Q: The target is bacterial 3-oxoacyl-[acyl-carrier-protein] reductase: MLPIKKALITGSSRGIGLAIAERLLDKGWNVTGISRTACPTTNPAYTHYAIDLKNLDPLPHLLKAIAKEKENFDTLICNAGEGAFGHLEEFSYKRIQEILHLNFLSQVYVIKTWLPLMKKRKKGDIICIGSEAALAGKRKGSVYCASKFALRGFIQALRQECAADGIRVTLINPGMVKTPFFDSLNFRHGEERDEWISPEDIADAVSMVLNARQGTVFDEINLSPQKHKVVFG

The starting binder is a nanobody: EVQLVESGGGLVQAGGSLRLSCAASGFTVYSYNGGWYRQAPGKQRVVVASIYYSGSTKYPDSVKGRFTISRDNAKNTVYLQMNSLKPEDTAVYYCAKGGHGGYKGKGHWGQGTQVTVSS

Modelled complex:
């Protein structure tokens, strides 16, 4: 009997994170989810921790407490993040910090907490959900793009540090995905099926990464809608 | 110790009704998400009803309007009312407690109860 595979997913309550969690649960994995909102499922193989990843001060203590209960994961899915767009002067200093804390530092803290345990096992996957915003800066995206560029740089360096320990490190950079991510923004994807990426398309990419032969690493995967359309207002 | 014990399964003719019960011990049904799942022979276990601790419910399209999940705090029991049963509803039905971190937070399955719908 093969051991049950275990994943930790941040931002698991909706959108991309939920699609990934559901896919892994359907495949018989145990899934631990971290997000601020309520548990998204009744599946007993899912364990939920309601934690605000924007608030870094208590986060190391909270993560260490989880690690005492859940020491080993085969895969870390670092997906938590939020959009933040506007001219730089429109952001408060506090808001700038929150974006960097959530989109970047919280994910670094999560990886830091479990990476030593993964290295002892000489096996595992770290998969981060970046953005096309990690690849090029855009007008009104200065803070958001900075947070995604930081994640990309971090992942590139981490990949080199983990290679000898048998840990695969992958960044997935989607364009516009049909999710509640845009509910609080003044723009969104187009309405037609070929103008957005589905959360399930991202879950398919994660499955491909996890099913890759040991010895092969997907370094970076970029996904785009067939047609690039942004709707304002 | 957390336990979930299903009852109420059996043989029923198409168009009939059954009520499944899930007696819970070791936790309070109002404090955790609850669900009913089913597994047909050779198929994966799939959710057919969810009740969140907030009280809201969710159903897949295949059973919406026919199945109703509820809970009774005094009896610490979760129910599944199944109406207008079809042969494709034939499966082993499992009660489920959702998981949360912390003491007594681990998710659990019940043992299952067989429902057979004859044509």
């Amino acid at each position: 009997m093969l051991p049950i595979k275990k994943a930790l997913i941040t931002g698991s309550s909706r959108g991309i994170g939920l699609a990934i969690a559901e896919r892994l649960l359907d495949k018989g994995w145990n899934v631990t989810g971290i997000s601020r909102t309520a548990c998204p499922t009744t599946n007993p193989a899912y364990t939920h921790y309601a934690i605000d990843l924007k608030n870094l001060d208590p986060l190391p203590h909270l993560l260490k407490a989880i690690a005492k209960e859940k020491e080993n994961f085969d895969t870390l899915i670092c997906n938590a993040g939020e959009g933040a767009f506007g001219h730089l002067e429109e952001f408060s200093y506090k808001r700038i910090q929150e974006i960097l804390h959530l989109n970047f530092l919280s994910q670094v803290y999560v990886i830091k907490t479990w990476l030593p345990l993964m290295k002892k096992r000489k096996k595992g996957d770290i998969i981060c959900i970046g953005s096309e915003a990690a690849l090029a800066g855009k007008r009104k995206g200065s803070v958001y793009c900075a947070s995604k560029f930081a994640l990309r740089g971090f992942i590139q360096a981490l990949r080199q540090e983990c290679a000898a320990d048998g840990i695969r490190v992958t960044l997935i950079n989607p364009g516009m995905v049909k999710t509640p991510f845009f509910d609080s923004l003044n723009f969104r994807h187009g309405e037609e099926r070929d103008e957005w990426i589905s959360p399930e398309d991202i879950a398919d990419a994660v499955s491909m990464v996890l099913n890759a032969r040991q010895g092969t690493v997907f370094d970076e995967i970029n996904l785009s809608p067939q047609k690039h359309k942004v709707v304002f207002g | 110790e957390v336990q979930l014990v299903e009852s109420g399964g059996g043989l029923v003719q198409a168009g009939g009704s059954l009520r499944l019960s899930c007696a819970a011990s070791g936790f309070t049904v109002y404090s955790y998400n609850g669900g009913w799942y089913r597994q047909a022979p050779g198929k994966q276990r799939v959710v057919v009803a969810s009740i969140y601790y907030s009280g809201s419910t969710k159903y897949p399209d295949s059973v919406k309007g026919r199945f109703t999940i509820s809970r009774d705090n005094a009896k610490n029991t979760v129910y599944l009312q199944m109406n207008s049963l079809k042969p494709e509803d034939t499966a082993v039905y499992y009660c489920a407690k959702g998981g949360h971190g912390g003491y007594k937070g681990k998710g659990h399955w019940g043992q299952g109860t067989q429902v057979t719908v004859s044509s």

Where do they meet?

A: On the target's loop from Cys39 to Pro44 and its strand from Tyr46 to Tyr49. Numbering is sequential along each chain, with no antibody scheme. All structures and binding outcomes here are computed predictions, not measurements.

In the binder's CDR3, Gly99 makes backbone-to-backbone hydrogen bonds with target Tyr46 and His48, and Gly101 makes one with His48. Asn33 in CDR1 bonds to the backbone of target Thr41 and rests against Thr42, while Tyr52 in CDR2 leans on Thr41. From the framework, Tyr37 hydrogen-bonds to target Thr42 and the Asn43 backbone. Binder Ala96 and Trp109 sit against target Pro44. Further hydrogen bonds link binder Gln44 to target Asp26, and binder Gly102 to target Glu69.

Q: With the start as the incumbent, how does a mutant carrying N33K and G102R compare?

A: Predicted affinity is lower. Asn33 and Gly102 normally bond to target Thr41 and Glu69 respectively, but the mutant has no reliable pose from which to read new contacts. Long, positive side chains may fit poorly here, though neither swap can be blamed individually.

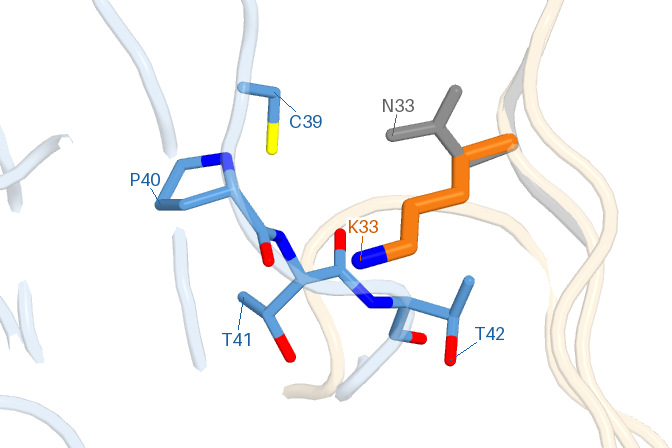
N33K is overlaid on the incumbent's pose near target Cys39 to Thr42, with the old side chain gray, the new one orange and the target's residues blue. Each close-up shows one of several predicted models, with close polar atoms joined by dashes; the text goes by what most predictions agree on, which may be fewer bonds.

Q: What about Y52F in CDR2?

A: Predicted affinity is essentially unchanged, so the incumbent stays. Tyrosine lies against target Thr41, whereas phenylalanine also reaches Pro40 and Thr42. The hydroxyl seems dispensable, but the broader contact brings no clear gain.

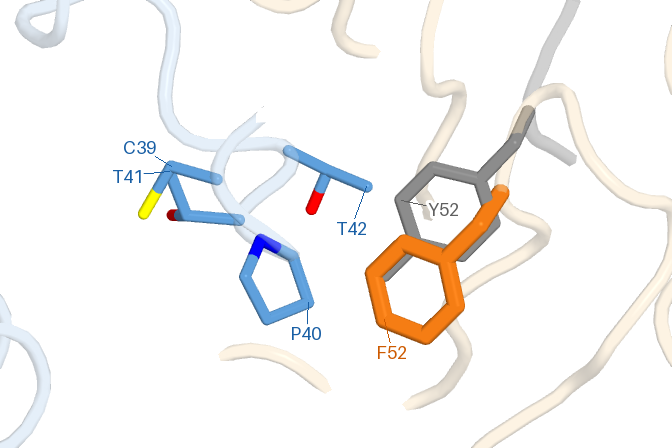
Y52F is shown beside target Cys39 to Thr42.

Q: And G35F in CDR1?

A: This mutant has lower predicted affinity. Gly35 only grazes target Thr42, and with phenylalanine the binder cannot be placed with confidence. There may be no room for a ring.

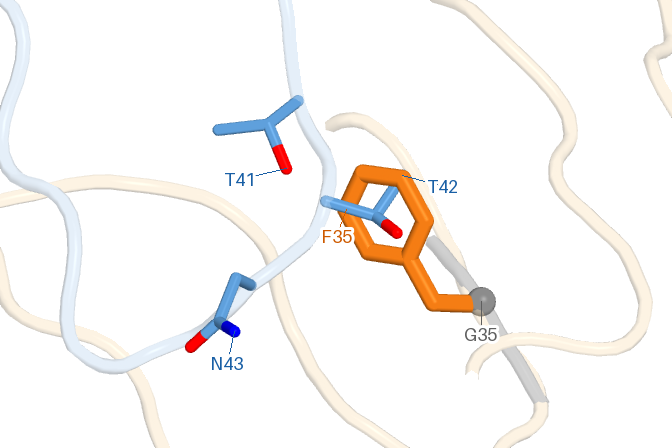
G35F is overlaid on the incumbent's pose beside target Thr41, Thr42 and Asn43.

Q: What does A96F do at the base of CDR3?

A: It lowers predicted affinity. Alanine's methyl group rests on target Pro44, while the mutant finds no convincing pose. Aromatic rings often stack well on proline, but binder Trp109 already lies against this one, so crowding is plausible.

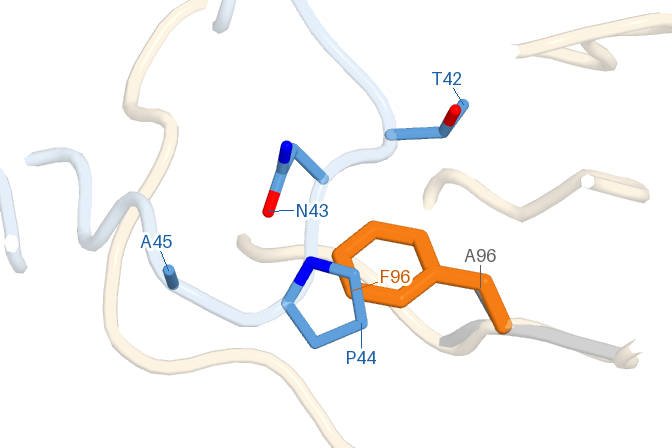
A96F is overlaid on the incumbent's pose near target Thr42 to Ala45.

Q: How does G101D fare, further along CDR3?

A: Predicted affinity comes out lower. Gly101 pairs its backbone with that of target His48, and the aspartate mutant's placement is uncertain. The pairing may need the close approach or backbone angles that glycine allows.

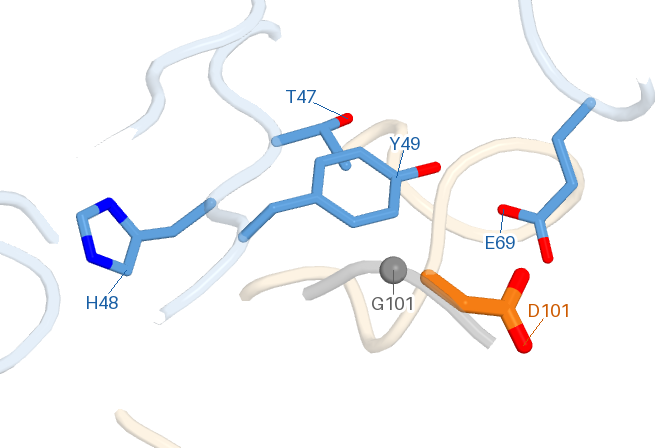
G101D is overlaid on the incumbent's pose with target Thr47, His48, Tyr49 and Glu69.

Q: Suppose N33E is combined with Y53W?

A: The pair gives lower predicted affinity. Asn33 bonds to the backbone of target Thr41, Tyr53 has no lasting contact, and the mutant's contacts are unresolved. Both mutants replacing Asn33 fall behind, which suggests its short, neutral amide matters, but each carries a second swap.

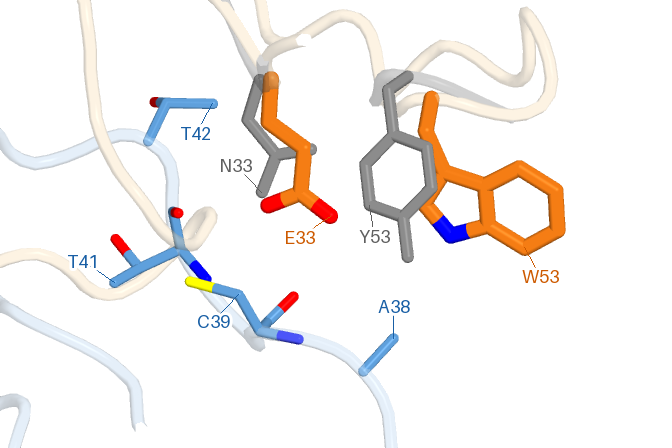
Y53W and N33E are overlaid on the incumbent's pose near target Ala38, Cys39, Thr41 and Thr42.

Q: What happens with G35R?

A: Predicted affinity is lower than the incumbent's. Glycine's faint contact with target Thr42 gives way to an uncertain pose. Since an aromatic and a charged side chain both fare badly here, bulk is the likely shared problem.

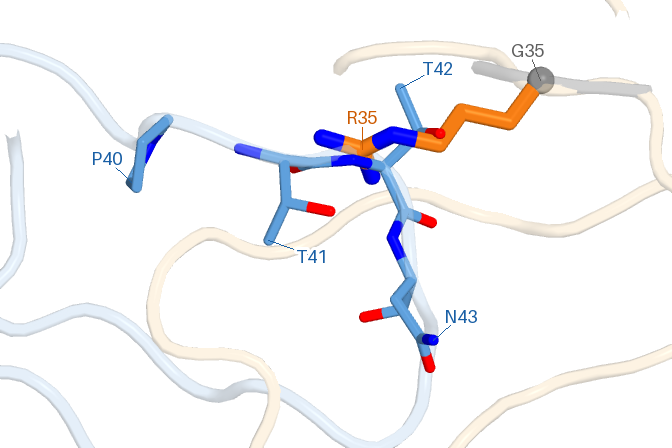
G35R is overlaid on the incumbent's pose beside target Pro40 to Asn43.

Q: And with G101R?

A: Here too, predicted affinity is lower. No trustworthy pose shows whether the backbone bond to target His48 survives. Arginine could in principle pair with target Glu69, yet both charges lose at this position, pointing to a need for glycine's size or flexibility.

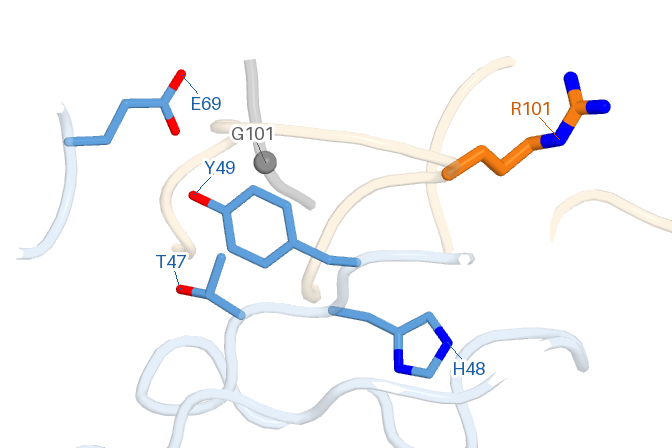
G101R is overlaid on the incumbent's pose with target Thr47 to Tyr49 and Glu69.

Q: How about G101P together with G102E?

A: Together they lower predicted affinity. The glycines bond through their backbones to target His48 and Glu69, and the mutant has no dependable placement. Proline stiffens the backbone and lacks an amide hydrogen, while glutamate might repel Glu69. Either could be responsible.

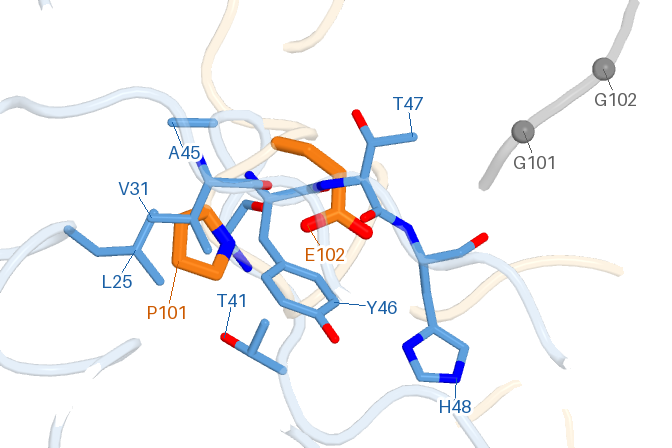
G101P and G102E are overlaid on the incumbent's pose with target residues including Ala45 to His48.

Q: What comes of H100S, also in CDR3?

A: Lower predicted affinity. His100 merely brushes target Thr47 and His48, yet the serine mutant lacks a clear pose. Those contacts don't explain the loss; perhaps histidine helps shape the loop between binder Gly99 and Gly101.

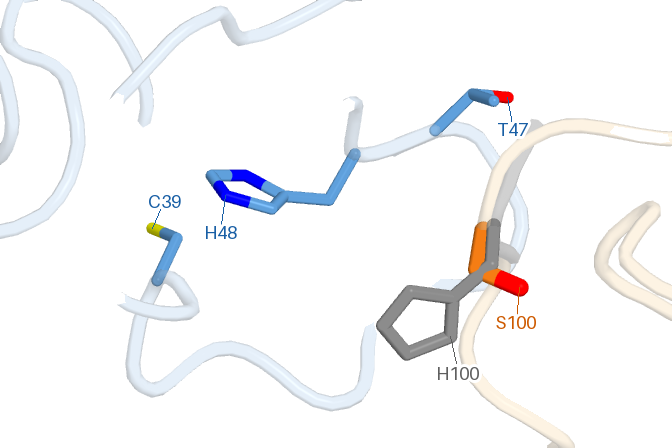
H100S is shown with target Cys39, Thr47 and His48.

Q: What if I51T in CDR2 accompanies G107Y in CDR3?

A: That mutant's predicted affinity is lower. Ile51 lightly touches target Thr42, as Gly107 does Pro44, and their replacements cannot be reliably located. Threonine might disturb the nanobody's own packing, or tyrosine might crowd the interface.

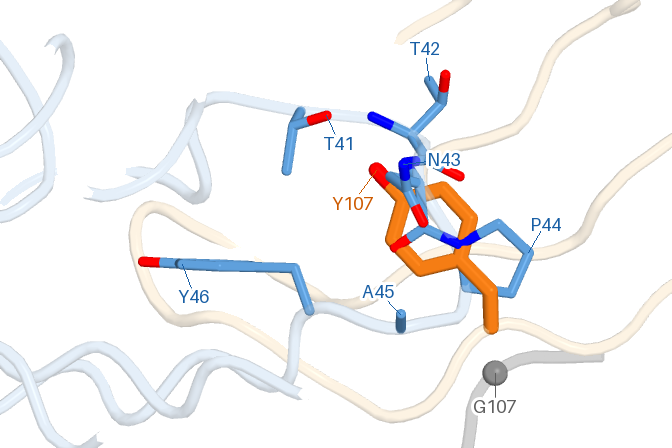
G107Y is overlaid on the incumbent's pose near target Thr41 to Tyr46.

Q: And G107V alone?

A: It also lowers predicted affinity. Glycine skims target Pro44, while valine leaves the pose in doubt. This swap isolates position 107 and suggests that even a modest side chain is too much, consistent with the tyrosine mutant.

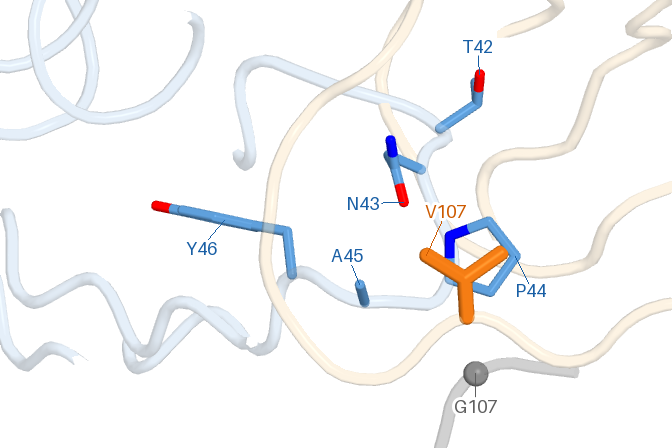
G107V is overlaid on the incumbent's pose near target Thr42 to Tyr46.

Q: What does H108V do next door?

A: Predicted affinity is higher, and this mutant becomes the incumbent. Histidine and valine both make only glancing contact with target Pro44, so the contacts don't account for the gain. Valine favors extended backbones and may steady the end of CDR3.

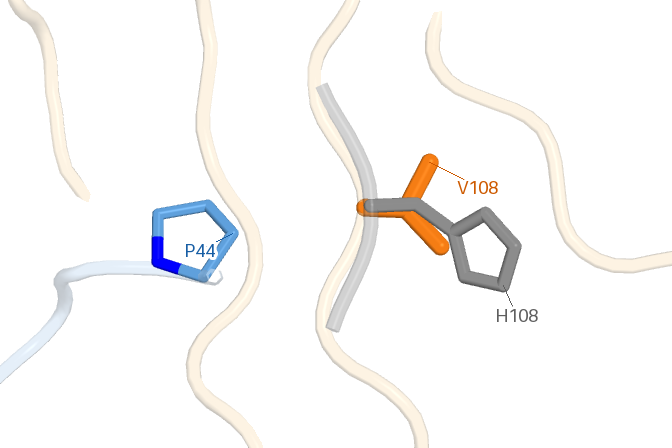
H108V is shown beside target Pro44.

Q: How does adding G34M in CDR1 and Y52F turn out?

A: The pair yields higher predicted affinity, and both join H108V in the incumbent. Met34, like glycine, hardly touches target Thr42. Phe52 again extends the ring's contact from target Thr41 to Pro40 and Thr42. Because Y52F alone is neutral in the starting design, methionine may be contributing, perhaps by supporting CDR1 from within. No mutant isolates G34M, however, so the gain could depend on the combination.

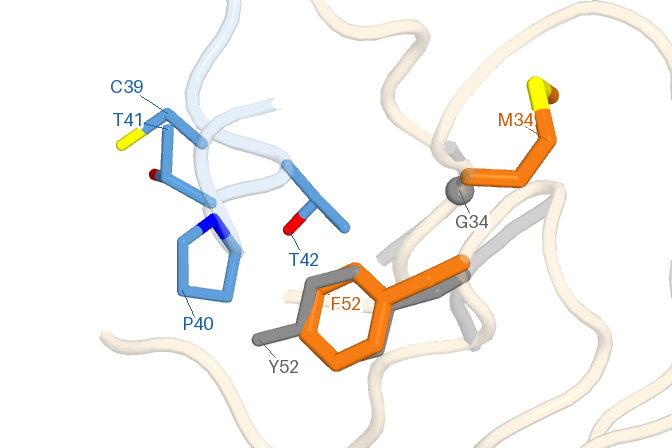
Y52F and G34M are shown with target Cys39 to Thr42.

Q: What about Y53S in CDR2?

A: Predicted affinity is higher, so the swap is kept. In the incumbent, Tyr53 now rests against target Ala38, whereas serine makes no persistent contact. Losing a contact doesn't itself explain a gain, but a smaller residue may let neighboring Phe52 settle more comfortably.

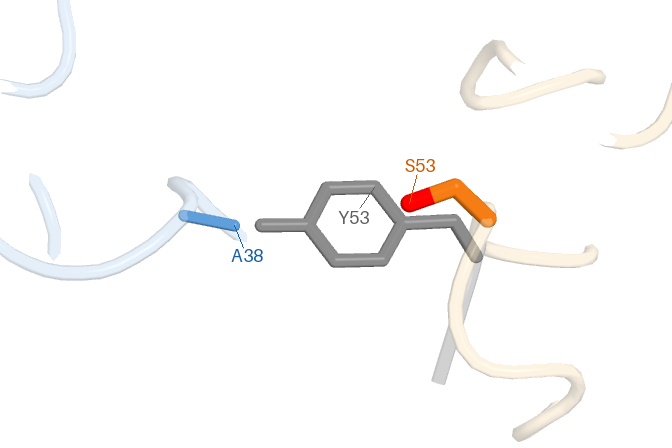
Y53S is shown near target Ala38.

Q: Which design is best overall?

A: The one carrying G34M, Y52F, Y53S and H108V: EVQLVESGGGLVQAGGSLRLSCAASGFTVYSYNMGWYRQAPGKQRVVVASIFSSGSTKYPDSVKGRFTISRDNAKNTVYLQMNSLKPEDTAVYYCAKGGHGGYKGKGVWGQGTQVTVSS

Its predicted affinity is far higher than the start's, with moderate confidence in the modelled interface.

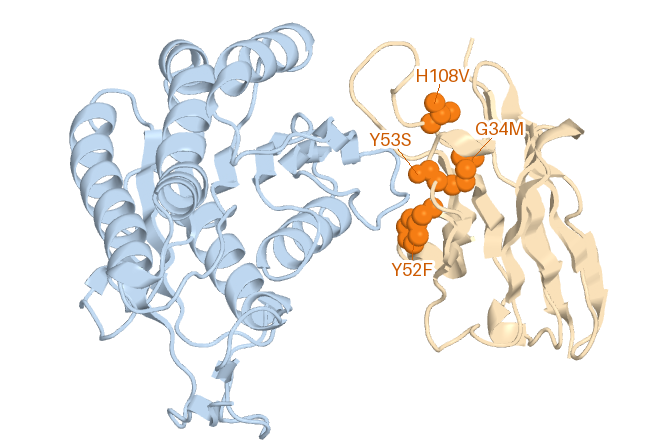
The whole final complex is shown with the target pale blue, the binder pale orange and the side chains that differ from the start as orange spheres.

Q: So what does this target want from a binder?

A: The predictions favor backbone pairing with target Tyr46 and His48, supplied by binder Gly99 and Gly101. Along the target's loop, the favored design has a short amide at binder position 33, bonding to the Cys39 and Thr41 backbones, and a tyrosine at 37, bonding to Thr42 and Asn43. An aromatic ring at binder position 52 covers target Pro40 to Thr42, while the binder's small Ala96 and large Trp109 share target Pro44.

Around that core, the predictions favor binder Val108, Ser53 and Met34 alongside Phe52, although the first three make little or no target contact. They also favor keeping His100. They argue against bulk at binder positions 35, 96 and 107, against replacing Gly101 and, less certainly, against charged residues at 33 and 102.